Fitting a nanobody to a DUF6968 domain-containing protein

The site on this DUF6968 domain-containing protein from a Chromatiales bacterium posed a problem of mixed chemistry. A helical face with exposed hydrophobic side chains lay beside strands and loops rich in charged and polar groups. A binder had to cover the greasy surface while finding partners for any polar groups it shielded from water.

Target sequence: MDVPIAKSEIIYCSTDGEELATVIQVGQLRQQDEQRWACDVEIPGVERKRTIHGDDSLHALILAMGFLADRLEYLVTTGASVLSPDTREPAPISKIVPRL

Starting nanobody sequence: QVQLQESGGGLVQAGGSLRLSCAASGSTSDIWLRGWYRQAPGKEREFVAGIYSFGVTVYADSVKGRFTISRDNAKNTVYLQMNSLKPEDTAVYYCAVGGFDGADYPYSDAEGYDYWGQGTQVTVSS

Co-folded model of the target and the binder:
Amino acid sequence: MDVPIAKSEIIYCSTDGEELATVIQVGQLRQQDEQRWACDVEIPGVERKRTIHGDDSLHALILAMGFLADRLEYLVTTGASVLSPDTREPAPISKIVPRL
Amino acid sequence: QVQLQESGGGLVQAGGSLRLSCAASGSTSDIWLRGWYRQAPGKEREFVAGIYSFGVTVYADSVKGRFTISRDNAKNTVYLQMNSLKPEDTAVYYCAVGGFDGADYPYSDAEGYDYWGQGTQVTVSS
Repeated sequence: MDVPIAKSEIIYCSTDGEELATVIQVGQLRQQDEQRWACDVEIPGVERKRTIHGDDSLHALILAMGFLADRLEYLVTTGASVLSPDTREPAPISKIVPRL
Repeated sequence: QVQLQESGGGLVQAGGSLRLSCAASGSTSDIWLRGWYRQAPGKEREFVAGIYSFGVTVYADSVKGRFTISRDNAKNTVYLQMNSLKPEDTAVYYCAVGGFDGADYPYSDAEGYDYWGQGTQVTVSS
């Protein structure tokens, strides 16, 4: 991801117990055509770059944030954990990526 | 795998209402988007409405203000409330779901949906 518009540092703990210091990244809003906007999201080593589409730039951003929140919740449900990098304590996904 | 079962279709007079249901079973924990499509005879299948895993809804312009998508997570069921029905709403309505891997597709792009129901007929008479 080139220059993200937002980021949040995390420690991702896989189901195997391996830790990865990484970053949740939200990309710049861009118009793809008359009717579609895109917002990229990525978590290096955890979630490949995803291009989330919406009807306008705000809609694309809202959907991108929803994807990050629910994807991380799903990964935690399957056994992963997300730690705060400063305390190394588990952090609720809703604290990192609040649901709207 | 995921199985989808639509119900609630039928014959209704113009101006009337119907409520469609889509019950999902199987491995549903990775579902990102649930939606409704419709196909009239001789026409291409078109997006009607969708609901994301976090509850945000989207609608085709042709149904905004008349149709409402909703869900009951405890029953693993998605609903389509169809009000102020018009003859042009006559179609077979399909339930569809897509997982997180399909999130790169726009919500109105059928390629983002991995599983489809068999369809339920809605007929709106004048």

All structures and binding effects described here were computed, and none were measured. Residues are numbered sequentially along each chain, not by an antibody scheme. Each mutant carried one replacement and was compared with the working design, the best sequence up to that point.

1. After D to Q at position 104, in CDR3, predicted affinity decreased sharply. The binder's D104 had formed salt bridges with target R48 and R50 and hydrogen-bonded to the backbone of T51, while its own backbone bonded to H53. With glutamine, no reliable bound arrangement emerged. The longer, neutral amide probably could not satisfy this positively charged patch. The starting sequence remained the working design.

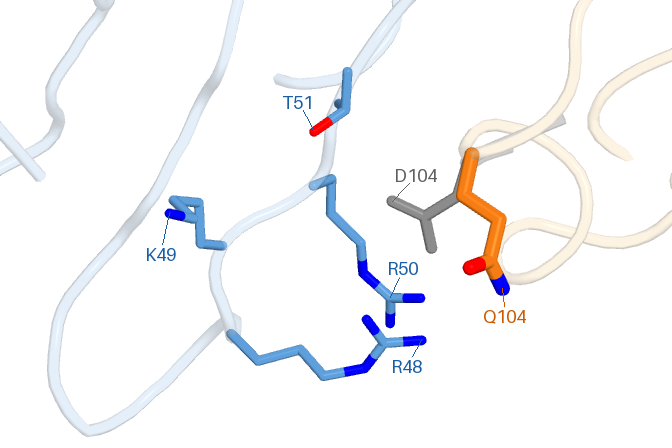
D to Q at position 104 near target R48, K49, R50 and T51, with the old side chain gray, the new one orange and target residues blue. The close-ups each come from a single predicted structure, whose polar contacts are dashed; some don't hold up in repeat predictions, and the text doesn't count them.

2. At first look, S to N at position 53, in CDR2, seemed to help predicted binding. Serine had hydrogen-bonded to target D70, whereas asparagine only grazed it. Binder W32 now packed against D70 and hydrogen-bonded to it, although contacts from binder S29 to target Y74 and from W32 to target G66 disappeared. The benefit may therefore have come indirectly, through W32. N53 entered the working design.

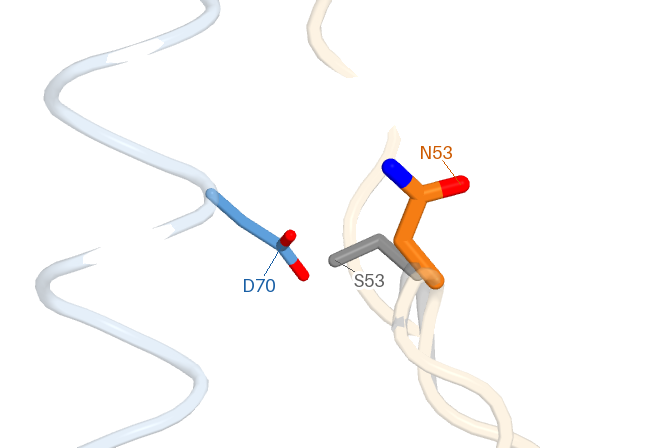
S to N at position 53, with target D70.

3. With F to H at position 54, in CDR2, the complex was predicted to form about as readily. Histidine lost phenylalanine's contact with target L63 but kept the packing on G66 and D70 and the backbone hydrogen bond to D70. A smaller flat ring apparently sufficed. F54 stayed.

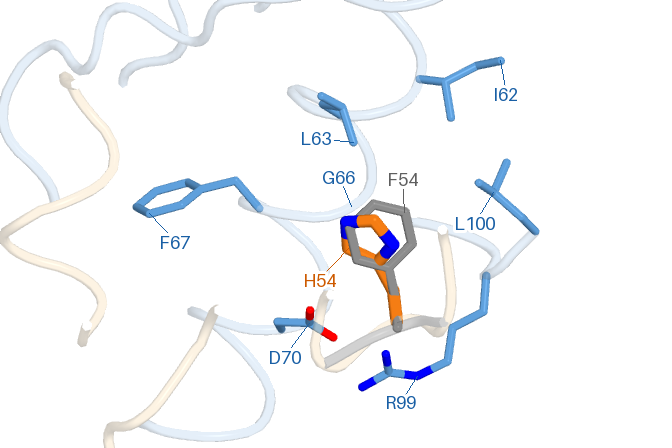
F to H at position 54, with target I62, L63, G66, F67, D70, R99 and L100.

4. According to the model, G to N at position 102, in CDR3, likely enhanced binding. Neither residue touched the target consistently, but the neighboring binder D101 gained a backbone hydrogen bond to target R50. Replacing a flexible glycine may have steadied the loop in a useful shape. N102 was carried forward.

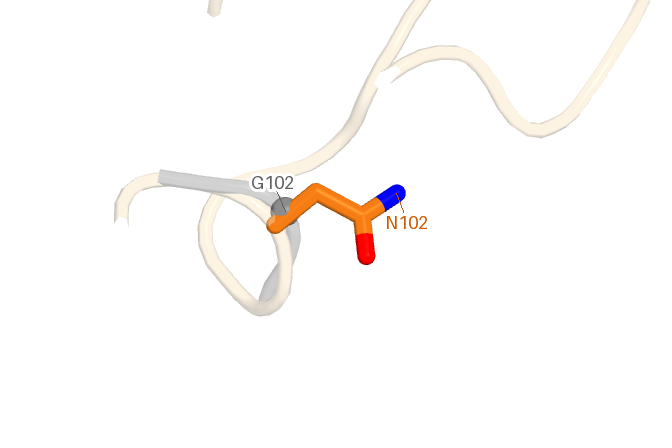
G to N at position 102, with no target residue close enough to be drawn.

5. For P to V at position 106, in CDR3, the computed result was parity with the working design. Valine rested on target R36 and H53 just as proline had, suggesting that the rigid proline ring was dispensable. P106 was retained.

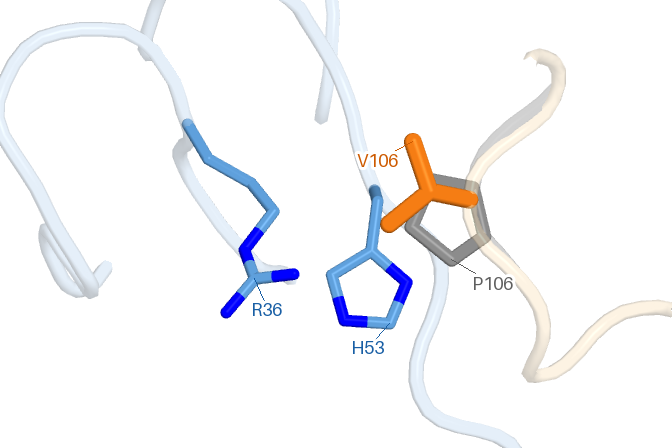
P to V at position 106, with target R36 and H53.

6. Introducing A to V at position 103, in CDR3, brought a steep decline in predicted binding. Alanine had packed against target F67, and valine also reached R50 and I52. However, the hydrogen bonds from binder W32 to target D70 and from the binder's D101 backbone to target R50 were lost. The branched side chain probably crowded a tight space and displaced its neighbors. The mutant was discarded.

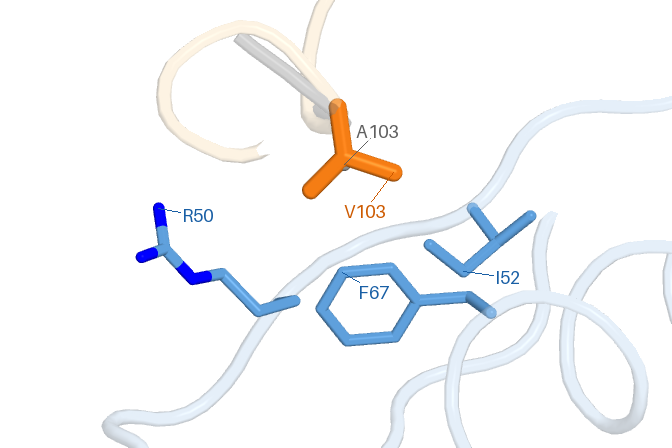
A to V at position 103, with target R50, I52 and F67.

7. Following V to E at position 56, in CDR2, predicted affinity increased. Glutamate packed on target L63, as valine had, and binder N53 settled against target D70. No salt bridge appeared, and these small changes did not clearly explain the gain. E56 joined N53 and N102 in the working design.

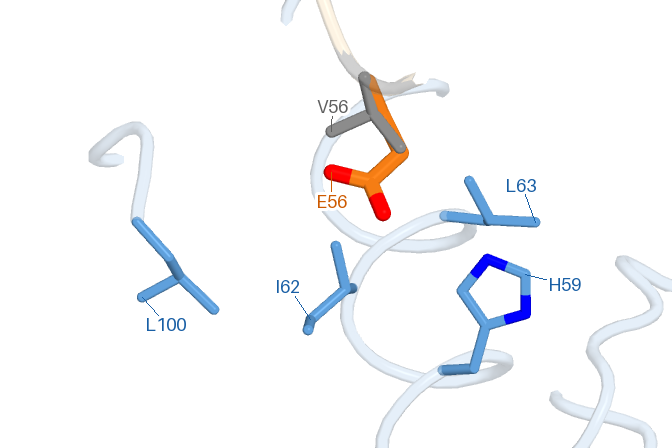
V to E at position 56, with target H59, I62, L63 and L100.

8. The replacement F to Y at position 54 seemed to hurt modelled binding. By now, phenylalanine touched target I62 and R99 as well as L63, G66 and D70. Tyrosine kept the backbone hydrogen bond to D70 but lost I62, and binder N53 no longer packed on D70. Since histidine had been tolerated earlier, the added length of the hydroxyl was a likelier culprit than polarity alone. F54 remained.

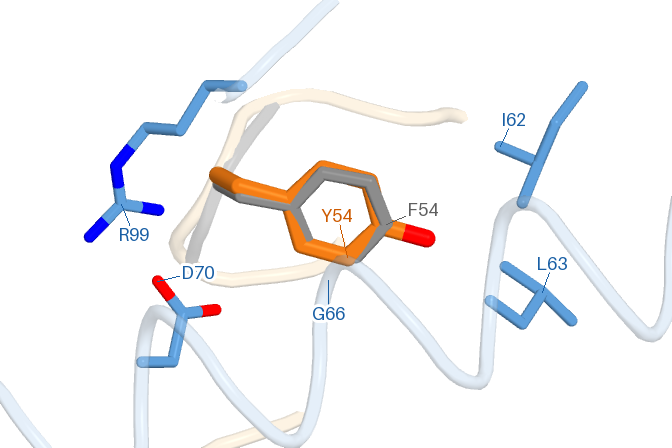
F to Y at position 54, with target I62, L63, G66, D70 and R99.

9. With D to E at position 30, in CDR1, the complex was expected to form as readily as before. The longer glutamate preserved the packing on target Y74 and added a hydrogen bond to it. Such a bond may gain little when water can serve as an equally good partner. D30 was kept.

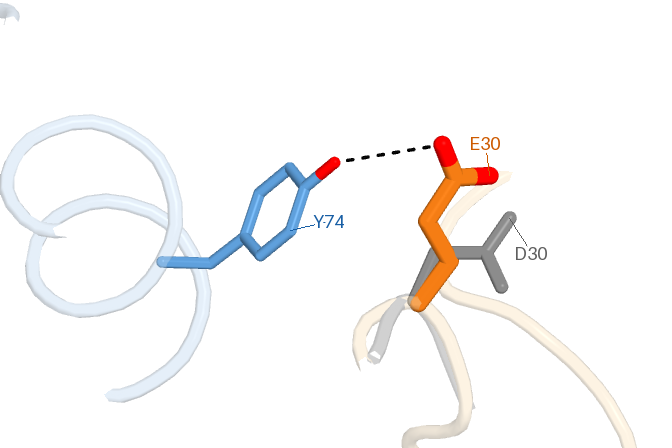
D to E at position 30, with target Y74.

10. The model indicated that P to E at position 106 likely had no effect on binding. Glutamate maintained the contacts with target R36 and H53 and added a salt bridge to R36. The cost of stripping water from the charges may have offset their attraction. The working design was unchanged.

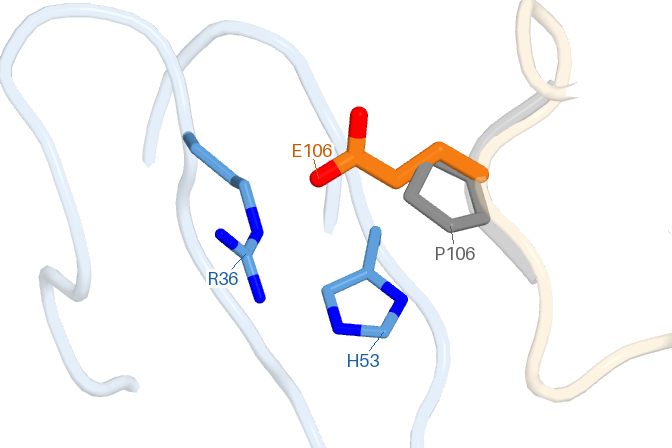
P to E at position 106, with target R36 and H53.

11. For D to V at position 30, predicted binding was level with the working design. Valine leaned on target Y74 as aspartate had, and binder S29 regained its contact with that ring. Together with the glutamate mutant, this suggested that the charge at position 30 mattered little. The replacement was not adopted.

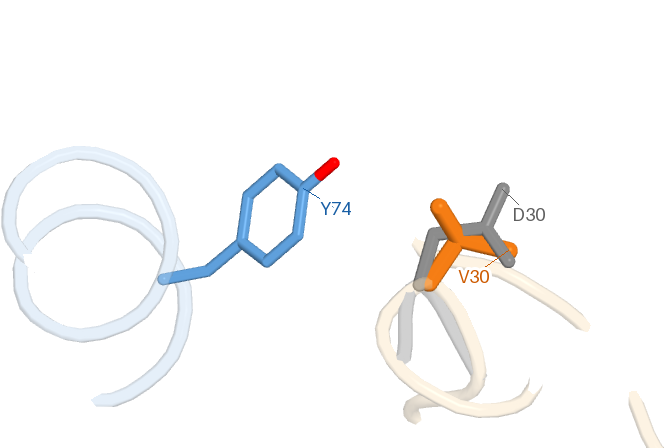
D to V at position 30, with target Y74.

12. Introducing Y to G at position 52, in CDR2, caused a large drop in predicted binding. Tyrosine had packed against target L63, and with glycine the binder could not be placed with confidence. Removing the ring presumably uncovered hydrophobic surface and may also have loosened CDR2. Y52 stayed.

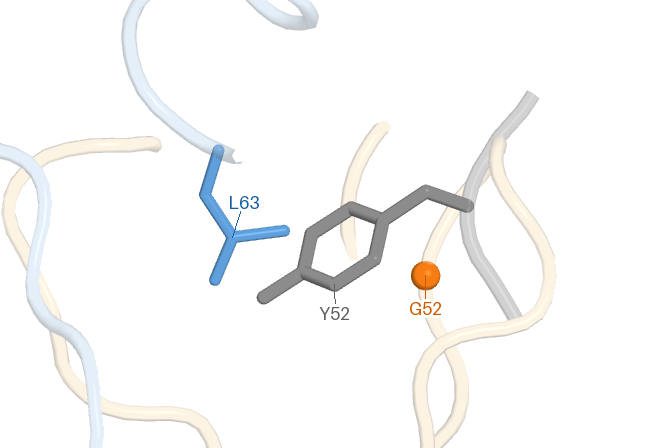
Y to G at position 52, with target L63.

13. After Y to S at position 107, in CDR3, computed affinity decreased. Tyrosine had packed on target D55 and hydrogen-bonded to it, while serine made no lasting contact. Binder E56 picked up target H59 and I62, and binder N53 lost its packing on target D70. Serine also has a hydroxyl, but was probably too short to reach D55. Y107 was retained.

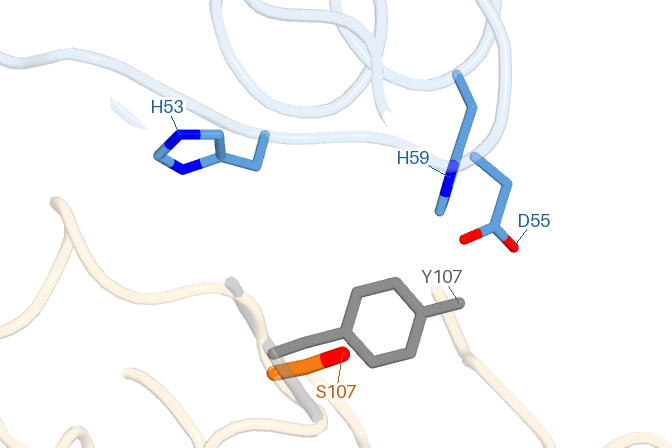
Y to S at position 107, with target H53, D55 and H59.

14. The replacement D to L at position 104 appeared to hurt predicted binding severely. Leucine merely brushed target T51 and H53, and the aspartate's salt bridges and hydrogen bonds vanished. Binder N53 and F54 also lost contact with target D70 and I62, respectively. Both a polar and a hydrophobic neutral residue had now fared badly, pointing to a need for the carboxylate. D104 remained.

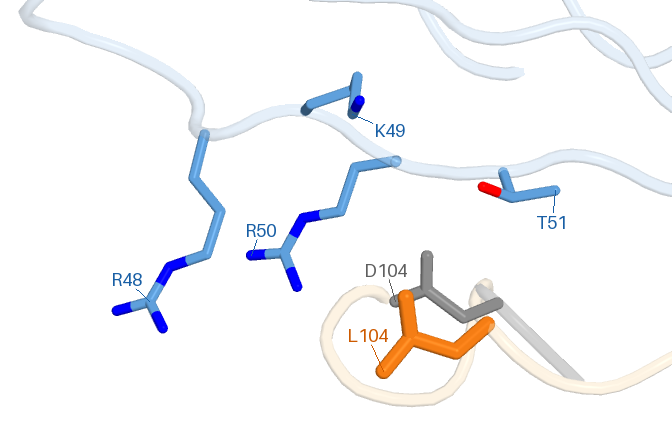
D to L at position 104, with target R48, K49, R50 and T51.

15. With P to Y at position 106, the complex was predicted to form about as readily. Tyrosine kept target R36 and H53, reached G54 and hydrogen-bonded to D55. Binder D109 gained a salt bridge with target R36, while binder N53 slipped away from target D70. This position seemed to accept varied side chains without rewarding their extra contacts. Proline stayed.

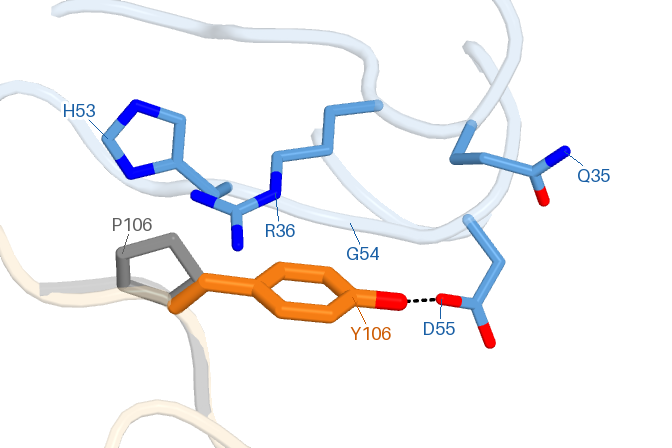
P to Y at position 106, with target Q35, R36, H53, G54 and D55.

16. In the model, A to I at position 103 greatly diminished binding. Like valine, isoleucine extended beyond target F67 to R50 and I52. Binder F54 gained contact with F67, but the W32 hydrogen bond and N53 packing on target D70 were lost, as was binder D30's contact with target Y74. Extra bulk again appeared to disturb the wider interface. The mutant was set aside.

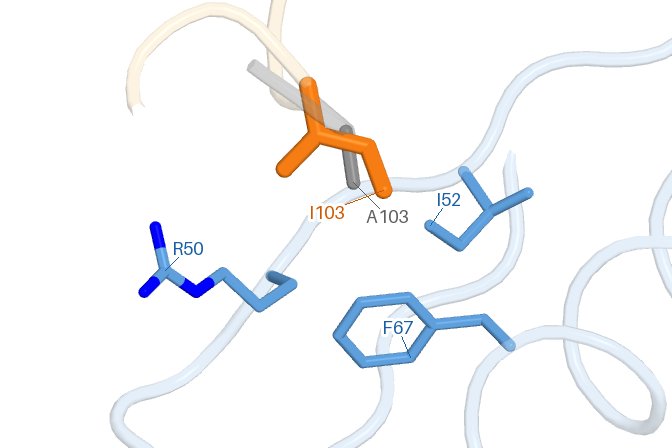
A to I at position 103, with target R50, I52 and F67.

17. For A to G at position 103, the computed result was a large loss relative to the working design. Glycine made only glancing contact with target T51, I52 and F67. Losing the methyl group probably left a gap against F67 and made the loop more flexible. With larger and smaller residues both disfavored, the space seemed sized for alanine, which was kept.

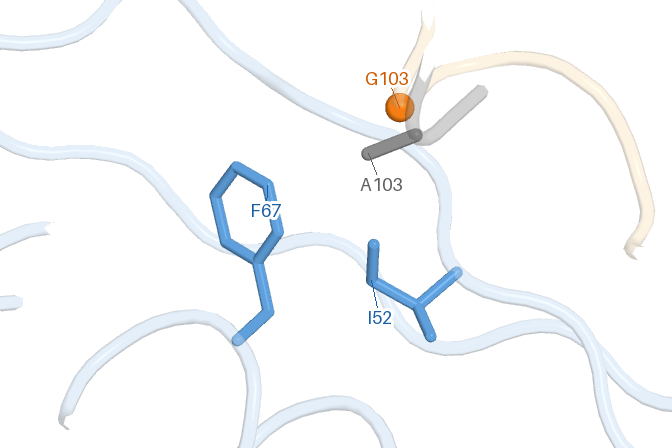
A to G at position 103, with target I52 and F67.

18. Introducing S to K at position 29, in CDR1, produced no real shift in predicted binding. Serine had scarcely reached target Y74, whereas the long lysine side chain lay against it. As at position 30, extra contact with this ring seemed to add little. S29 was retained.

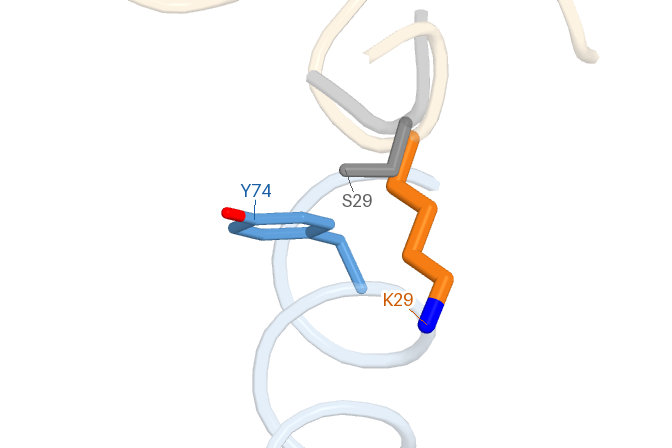
S to K at position 29, with target Y74.

The best design overall combined S to N at position 53, G to N at position 102 and V to E at position 56. It was predicted to bind far better than the starting nanobody, with a confidently modelled interface.

Final nanobody sequence: QVQLQESGGGLVQAGGSLRLSCAASGSTSDIWLRGWYRQAPGKEREFVAGIYNFGETVYADSVKGRFTISRDNAKNTVYLQMNSLKPEDTAVYYCAVGGFDNADYPYSDAEGYDYWGQGTQVTVSS

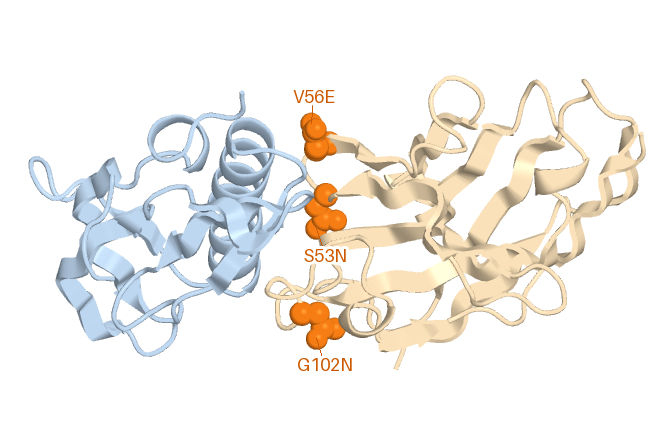
The whole final complex, with the target pale blue, the binder pale orange and side chains that differ from the start shown as orange spheres.

For this target, the predictions favored a precise fit in CDR3: aspartate at binder position 104 against target R48 and R50, alanine at 103 against F67, and tyrosine at 107 reaching D55. On the helical face, they favored tyrosine at 52 over L63 and a ring no longer than phenylalanine at 54. Binder W32, F100 and D101 also lined the interface, at target F67 and D70, the stretch from F67 to Y74, and R50, respectively, but were never varied. N53, E56 and N102 were preferred, perhaps for their effects on neighboring residues, while positions 29, 30 and 106 tolerated every replacement tried.

The predictions argued against neutralizing position 104, enlarging or shrinking 103, removing the rings at 52 and 107, and placing tyrosine at 54. An added contact did not by itself improve predicted binding, so each replacement was best judged by what it did to the whole interface.